Worked Problems: A Minibinder for a Plant E2 Enzyme

The target is an E2 ubiquitin-conjugating enzyme from the flowering-plant group Mesangiospermae; the sequence shown may be one domain of it.

Target sequence: MISSAATSHKVLSKIASGRLQKELVEWQVNPPSGFKHKVTDNLQSWIIEVVGAAGTLYANETYQLQVDFPEHYPMEAPQVIFLPAAPLHPHIYSNGHICLDILYDSWSPAMTVSSICVSIVSMLSSSTRKQRPADNDRYVRKCKNGRSPKETRWWFHDDKV

Starting binder: SKRERAERLARRIRRRLRRAGLPHEVNVIRAPVESDDEDDDDYYVLLVYVDPNGRKVARIINV

Modelled complex:
């Protein structure tokens, strides 16, 4: 028995490719302040350097995001995770997964990689404590298979004092 | 291959921009597209440079 469900070659629709090319050009000329696109050899996967905003707990700290685009971007949200070491934040898990509603239920096709990045820095900047989500160890253990942190994560964003 | 053509084009563009004394960054980017053959992927040259008037310019060139 040789038949196996081979993973399909990951592809971009023509719409996704055109949209990403436009965004990529804009990022070269006018990136959002505090961010830098680090060029890779694959249009479907971006690495973005993020610097924490001045006057926040994350000032002068540098992090990296990996952004992976689905075939039908922008109709579907991209997958966005922090590369190690992820910032300490009540909505960011130690495996880099981000509990932010615009990446899931509140995604809109009008959003861009730039607007995602600005929202992530806004989330970082609003925190009063550097800590992991209360369920971090449980969540990360359940994610051993690399699953997206989808459905109920926005339920556990509470920063309990 | 498409990739080899893109790499040659990128090298040619870099050489011309160096001779003109213009700051630049030129990279080959792959876009996986619907195809049963990896050689059918699209390859682009992402060209970023500062023109003689000091303006930053970015373009994508199909190969």
């Amino acid at each position: 028995m040789i038949s196996s469900a081979a993973t399909s070659h990951k592809v971009l629709s023509k719409i996704a490719s055109g949209r990403l090319q436009k965004e990529l050009v804009e990022w070269q000329v006018n990136p959002p302040s505090g961010f830098k696109h680090k060029v890779t050899d694959n249009l479907q996967s971006w690495i973005i350097e993020v610097v924490g905003a001045a006057g926040t707990l994350y000032a002068n700290e540098t992090y990296q995001l990996q952004v992976d685009f689905p075939e039908h971007y922008p109709m579907e949200a991209p997958q966005v995770i922090f590369l190690p070491a992820a910032p300490l934040h009540p909505h960011i898990y130690s495996n880099g997964h981000i509990c932010l509603d615009i990446l899931y239920d509140s995604w809109s096709p009008a959003m861009t990689v730039s607007s995602i990045c600005v929202s992530i820095v806004s989330m970082l900047s609003s925190s009063t404590r550097k800590q992991r989500p209360a369920d971090n160890d449980r969540y990360v253990r359940k994610c051993k298979n690399g699953r997206s942190p989808k459905e109920t994560r926005w339920w556990f964003h509470d920063d309990k004092v | 291959s498409k990739r080899e053509r893109a790499e040659r084009l990128a090298r040619r563009i870099r050489r011309r921009l160096r001779r003109a004394g213009l700051p630049h960054e030129v990279n080959v980017i792959r876009a996986p597209v619907e195809s049963d053959d990896e050689d059918d992927d699209d390859y682009y040259v992402l060209l970023v440079y500062v023109d003689p008037n000091g303006r930053k310019v970015a373009r994508i060139i199909n190969v």

No laboratory measurement stands behind these problems: the structures are computed, and each effect is called from how a structure prediction model scores the interface.

1. Problem: K56 lies on the binder's third strand, where its side chain hydrogen-bonds to the backbone of the target's Q28. Is binding to the target worse or better with K56L?

Solution: Neither; predicted binding is about unchanged, and the working design keeps K56. L56 gives up the hydrogen bond and rests against the target's V29 instead, while the binder's P32 picks up a contact with the target's K10. A nonpolar contact with valine plausibly makes up for the lost polar one.

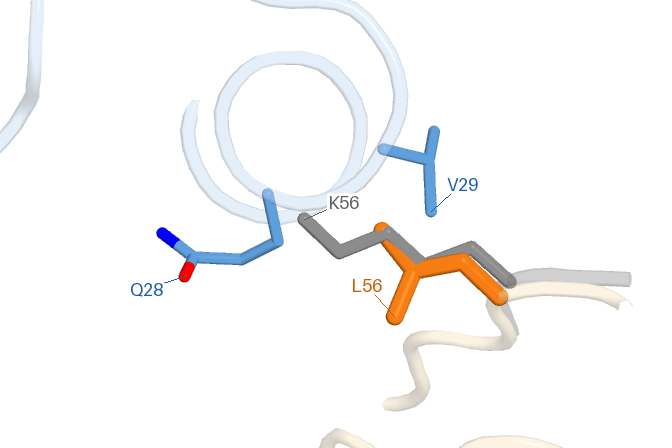
K56L in close-up, with the old side chain in gray, the new one in orange and the target's Q28 and V29 in blue. These views use one predicted model apiece and draw its polar contacts as dashes; the description keeps to bonds found in a majority of the models.

2. Problem: S35 sits in the loop after the binder's first strand and has no steady contact with the target. If S35P is introduced, does binding go down?

Solution: No, it is predicted to go up, and P35 joins the working design. The new side chain lies against the target's V11. Proline is less polar than serine, which probably suits a valine neighbor better.

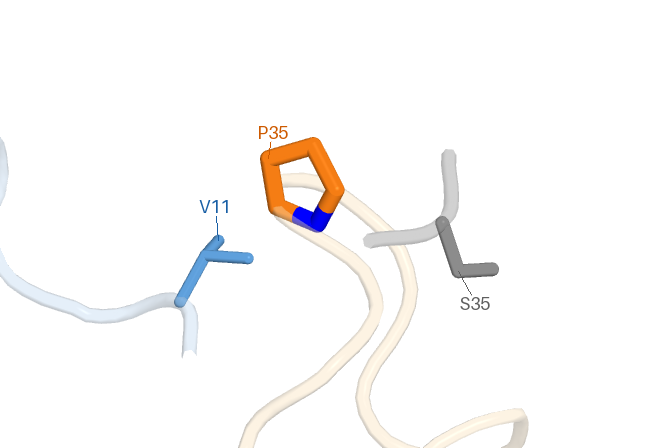
S35P beside the target's V11, with the old binder laid onto the new pose.

3. Problem: A31, on the binder's first strand, rests against the target's L43. Could A31I boost the binder's hold on the target?

Solution: No, the substitution is predicted to weaken binding, so A31 stays in the working design. I31 still meets L43, but elsewhere the binder's Y44 loses its hydrogen bond to the target's Q21. The bulkier side chain may be what disturbs that bond, though the contacts alone cannot prove it.

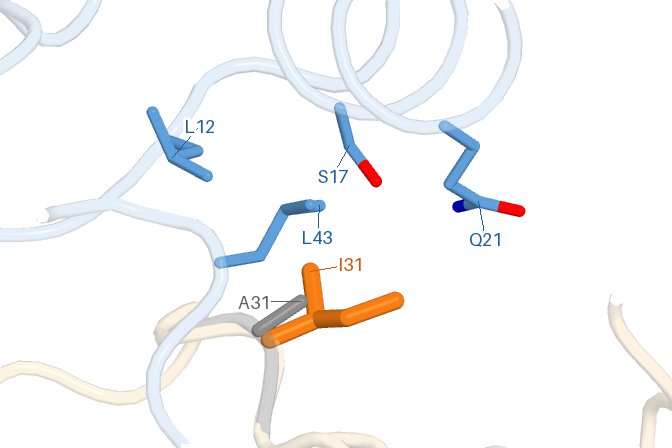
A31I in close-up, with the target's L12, S17, Q21 and L43.

4. Problem: R59 is on the third strand and makes only slight contact with the target's V25. Is the R59I variant a stronger or weaker binder than the working design?

Solution: Weaker, by prediction, and R59 is retained. I59 has no steady contact with the target at all. Losing so faint a touch hardly accounts for the drop, and the contacts offer no better explanation.

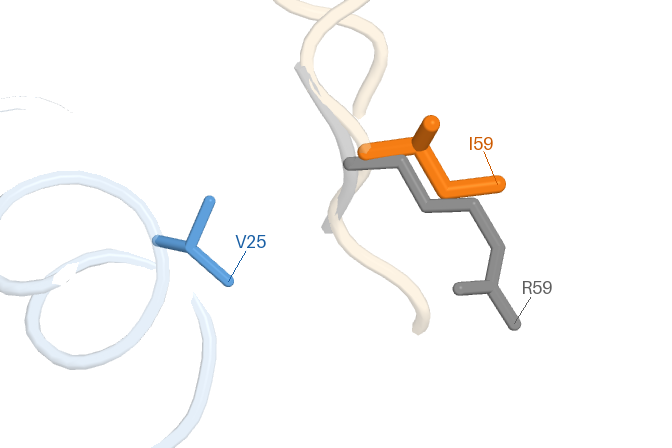
R59I in close-up, with the target's V25.

5. Problem: L46, in the middle of the second strand, lies against the target's L24 and Q28. Had the working design carried L46V, would it have held the target more firmly?

Solution: No, far less firmly, according to the prediction; L46 remains. V46 only grazes L24 and no longer meets Q28, and a new contact between the binder's I29 and the target's D41 does not rescue the variant. Valine is shorter than leucine and probably leaves this patch poorly covered.

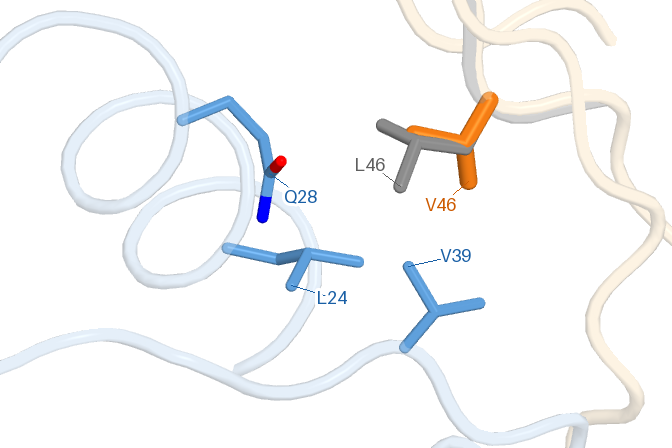
L46V in close-up, with the target's L24, Q28 and V39.

6. Problem: Two substitutions arrive together, R12I and Y44L. R12 is on the binder's first helix, without steady target contact. Y44 is on the second strand, where it both rests against the target's Q21 and hydrogen-bonds to it. Is binding worse or better with the pair?

Solution: Better, by prediction, and both substitutions enter the working design. I12 still has no steady target contact. L44 keeps its place against Q21 but cannot form the side-chain hydrogen bond; the binder's N62 now makes one to Q21, and I29 gains a contact with the target's N42. The bond from N62 may offset the one lost with tyrosine, but the pair does not show which substitution deserves the credit.

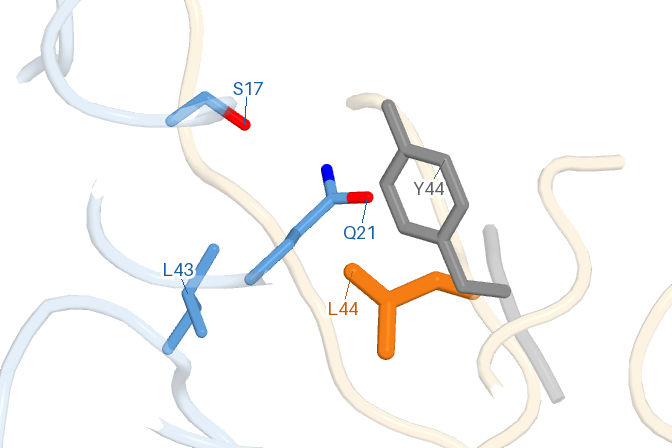
Y44L in close-up, with the target's S17, Q21 and L43.

7. Problem: N27, on the first strand, rests against the target's V39, and I60, on the third, lies against Q21 and V25. If N27I and I60H are introduced together, does binding go down?

Solution: Yes, it is predicted to drop sharply, and the working design keeps N27 and I60. The model does not settle on a trustworthy placement for this variant, so no new contacts can be read from it. Histidine is more polar than isoleucine and may be a poor partner for V25, but the share of the loss due to N27I is unknown.

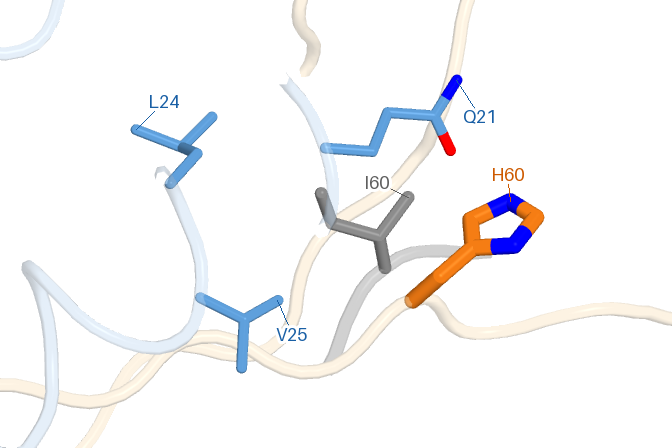
I60H, with the variant laid onto the earlier design's pose, near the target's Q21, L24 and V25.

8. Problem: P32, in the loop after the first strand, shares a backbone-to-backbone hydrogen bond with the target's L12 and touches Q44. K56 hydrogen-bonds through its side chain to the backbone of Q28. Could P32Y with K56M boost binding?

Solution: No, the pair is predicted to weaken binding, and P32 and K56 stay. Y32 keeps the backbone bond with L12 but loses Q44; M56 trades its hydrogen bond for contact with V29. Since K56L made a similar trade at little predicted cost, tyrosine's bulk in the loop is the likelier culprit, though no variant tests it alone.

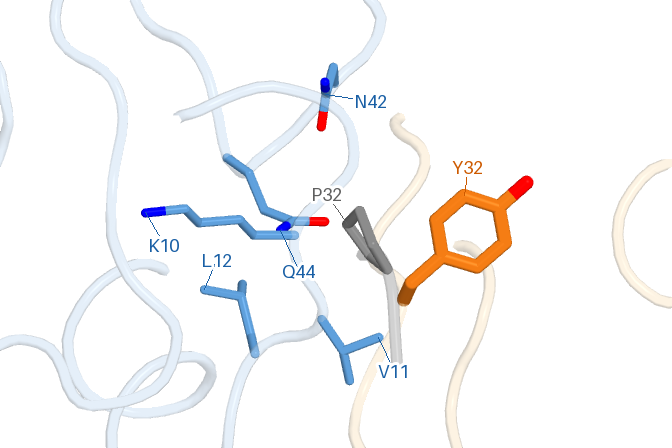
P32Y in close-up, with the target's K10, V11, L12, N42 and Q44.

9. Problem: A31I comes up again, this time in a working design that contains I12 and L44. A31 still rests against the target's L43. Is this variant a stronger or weaker binder than the working design?

Solution: Stronger, by prediction, and I31 is now part of the working design. The residue meets L43 just as before, so the contact itself does not explain the reversal. What differs is the surroundings: with L44 in place there is no tyrosine hydrogen bond to upset, and the larger nonpolar side chain may then simply cover L43 better.

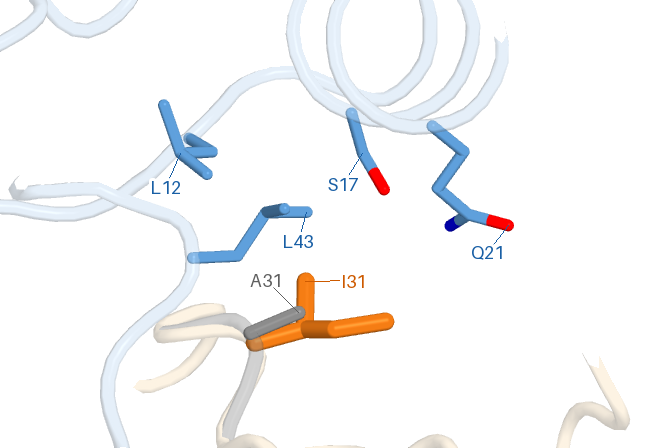
A31I in close-up in the later design, with the target's L12, S17, Q21 and L43.

10. Problem: L46 lies against the target's L24 and Q28. Had the working design carried L46F, would it have held on more firmly?

Solution: No, the prediction is for a far looser hold, and L46 stays. F46 actually touches more of the target: L24, V25, Q28 and V39. The binder's I29 also reaches V39, while its E34 comes near the target's E71, a pairing of like charges. The bulky aromatic ring probably fits this site badly despite its wider contact.

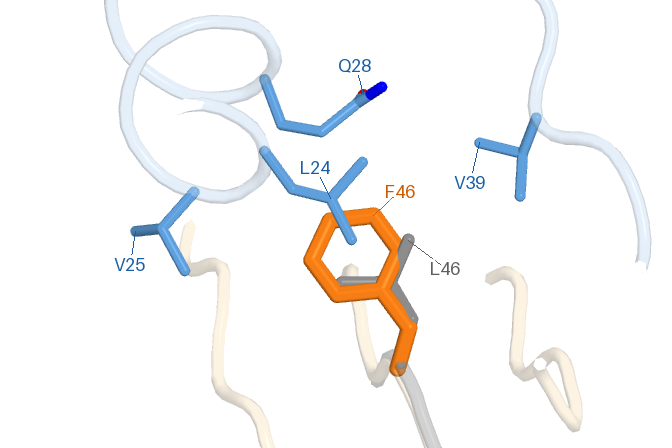
L46F in close-up, with the target's L24, V25, Q28 and V39.

11. Problem: N27 rests against the target's V39, and L46 against L24 and Q28. Is binding worse or better with N27L and L46I together?

Solution: Much worse, by prediction; N27 and L46 are kept. L27 moves to Q28, and I46 holds L24 but loses Q28. The binder's I29 gains L24, yet P32 loses its backbone hydrogen bond with L12, A58 loses Q28 and I60 loses Q21. Isoleucine is as nonpolar as leucine but differently shaped, which may matter at position 46; the pair leaves the blame shared.

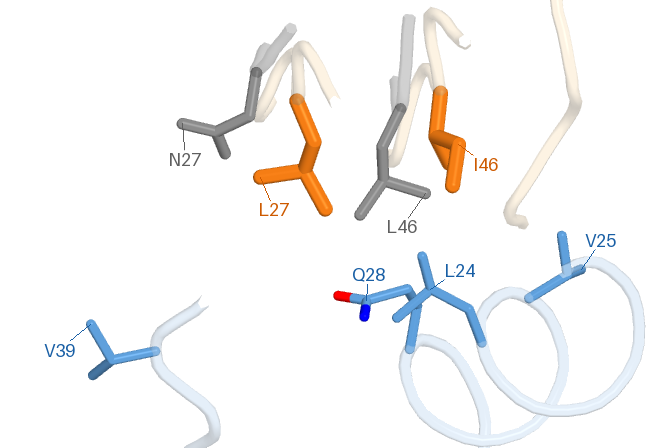
N27L and L46I in close-up, with the target's L24, V25, Q28 and V39.

12. Problem: R30, on the first strand, forms backbone-to-backbone hydrogen bonds with the target's D41 and L43 and rests against N42. P35, in the loop, lies against V11. If R30A and P35E are introduced, does binding go down?

Solution: Yes, a steep drop is predicted, and R30 and P35 remain. The modelled placement is too uncertain to give new contacts. A charged glutamate is an unpromising partner for V11, but the loss of arginine's side chain could matter as much, and nothing here separates the two.

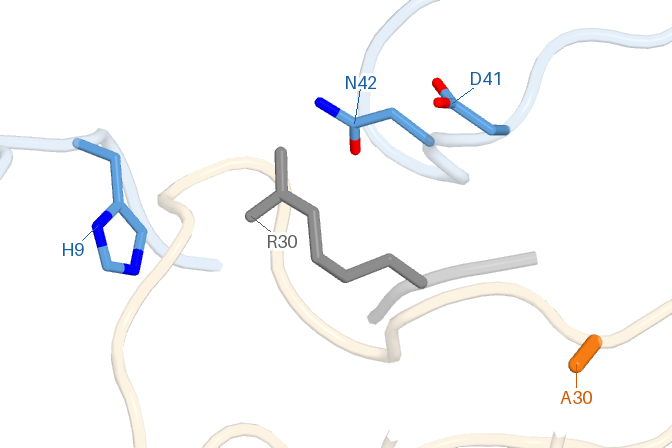
R30A, with the variant laid onto the earlier design's pose, near the target's H9, D41 and N42.

13. Problem: V33, in the loop, only brushes the target's V11 and L12. Could V33W boost binding?

Solution: No, it is predicted to make binding weaker, and V33 stays. W33 settles against L12, K14 and S17, and the neighboring P32 gains contact with L12. The extra contact does not pay off in the prediction, perhaps because so large a side chain is hard to accommodate here.

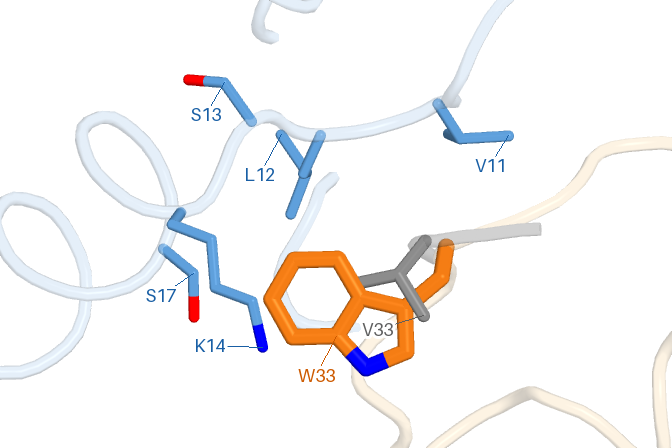
V33W in close-up, with the target's V11, L12, S13, K14 and S17.

14. Problem: L44 rests against the target's Q21, and I60 against Q21 and V25. Is the variant with L44R and I60A a stronger or weaker binder than the working design?

Solution: Much weaker, by prediction, so L44 and I60 are kept. R44 hydrogen-bonds to Q21, but A60 makes only faint contact with Q21 and V25. The binder's I31 reaches Q21, while I29 loses N42 and N62 loses its hydrogen bond to Q21. Alanine is probably too small to cover V25, though arginine's part in the loss cannot be told apart.

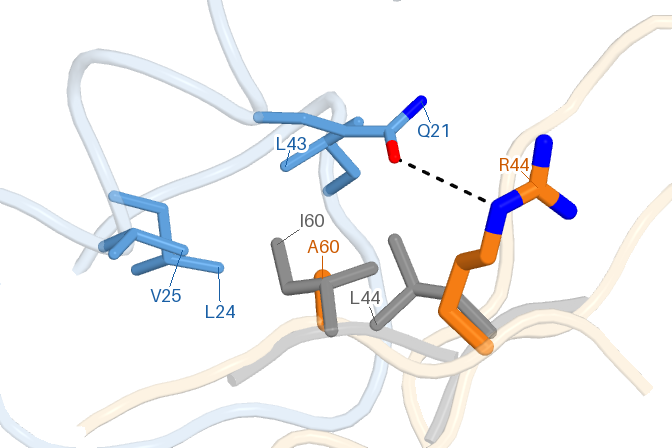
L44R and I60A in close-up, with the target's Q21, L24, V25 and L43.

15. Problem: I60 lies against the target's Q21 and V25. Had the working design carried I60V, would it have held on more firmly?

Solution: No, about as firmly as before, the model predicts, and I60 is retained. V60 keeps its contact with V25 and loses the one with Q21. Valine is only slightly smaller and just as nonpolar in character, which may be enough here.

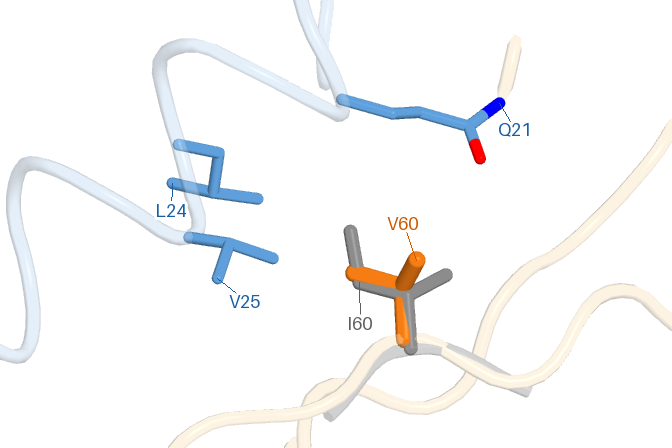
I60V in close-up, with the target's Q21, L24 and V25.

16. Problem: E34, in the loop, has only a marginal contact with the target's V11. Is binding worse or better with E34H?

Solution: Neither; predicted binding is about level, and E34 stays. H34 has the same marginal contact with V11. A side chain so little engaged with the target probably has little to gain or lose.

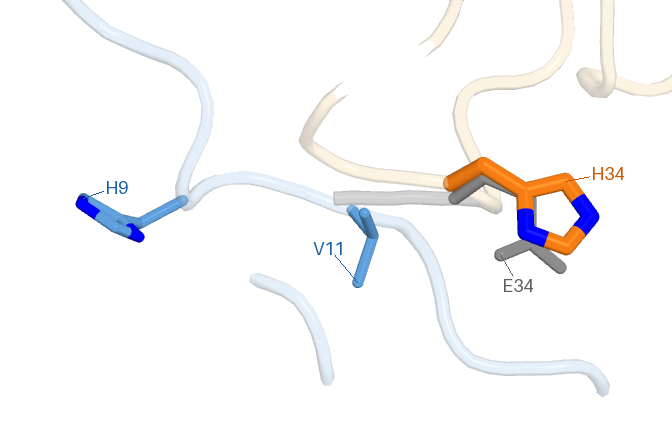
E34H in close-up, with the target's H9 and V11.

17. Problem: P35 lies against the target's V11, and A58, on the third strand, against Q28. If P35R and A58E are introduced, does binding go down?

Solution: Yes, it is predicted to fall steeply, and P35 and A58 are kept. R35 touches H9 and V11 and forms a salt bridge with E71; E58 touches Q28 and V29; the binder's I29 gains V39. These added contacts do not explain the loss. One possibility is that charged glutamate sits poorly beside nonpolar V29, but the two substitutions are not separated.

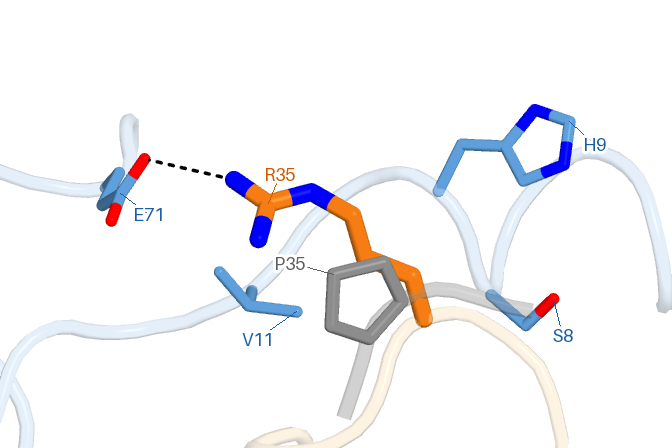
P35R in close-up, with the target's S8, H9, V11 and E71.

18. Problem: E25, at the start of the first strand, lightly touches the target's V39. Could E25D boost binding?

Solution: No, binding is predicted to stay level, and E25 remains. D25 has no steady contact with the target. Aspartate carries the same charge on a shorter side chain, so little of consequence seems to change.

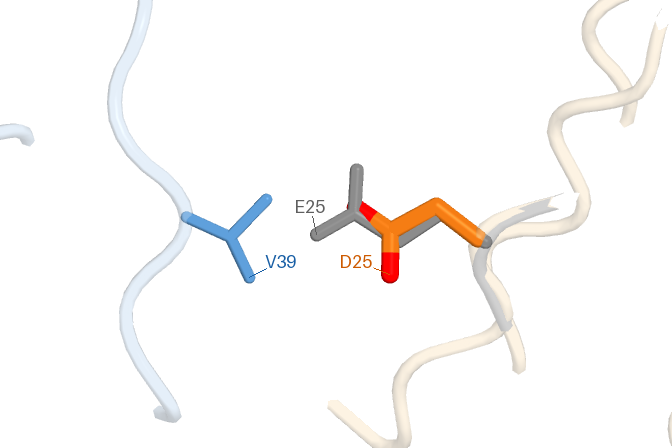
E25D in close-up, with the target's V39.

The best design overall is therefore the one that came out of problem 9, carrying R12I, A31I, S35P and Y44L. It is predicted to bind far better than the starting design, with a confidently modelled interface.

Final binder: SKRERAERLARIIRRRLRRAGLPHEVNVIRIPVEPDDEDDDDYLVLLVYVDPNGRKVARIINV

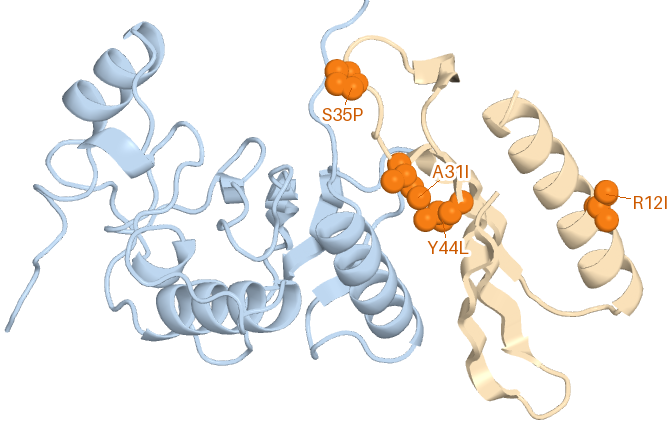
The whole final complex, with the target in pale blue, the binder in pale orange and the side chains that differ from the start as orange spheres.

What does this target want from a binder? The predictions favor a mostly nonpolar strand surface laid against the target's helix residues Q21, L24, V25 and Q28, bordered by its loop residues V11, L12 and V39 to Q44. Position 46 is the most exacting: leucine is favored, and valine and phenylalanine are each predicted to cost a great deal alone. Position 60 wants a nonpolar side chain of fair size; isoleucine and valine rank about equally, while alanine and histidine appear only in losing pairs. At position 31, isoleucine is favored against L43, but only in the design that already has I12 and L44.

Proline at 35 suits V11, and both charged replacements there came in pairs that lost heavily in the predictions. Position 56 is more forgiving, since lysine's hydrogen bond and leucine's nonpolar contact come out level. Backbone hydrogen bonds from R30 and P32 help frame the modelled interface and seem worth preserving. The predictions also warn against judging a substitution by its contact count: F46 and W33 both touch more of the target, yet both are expected to bind less well.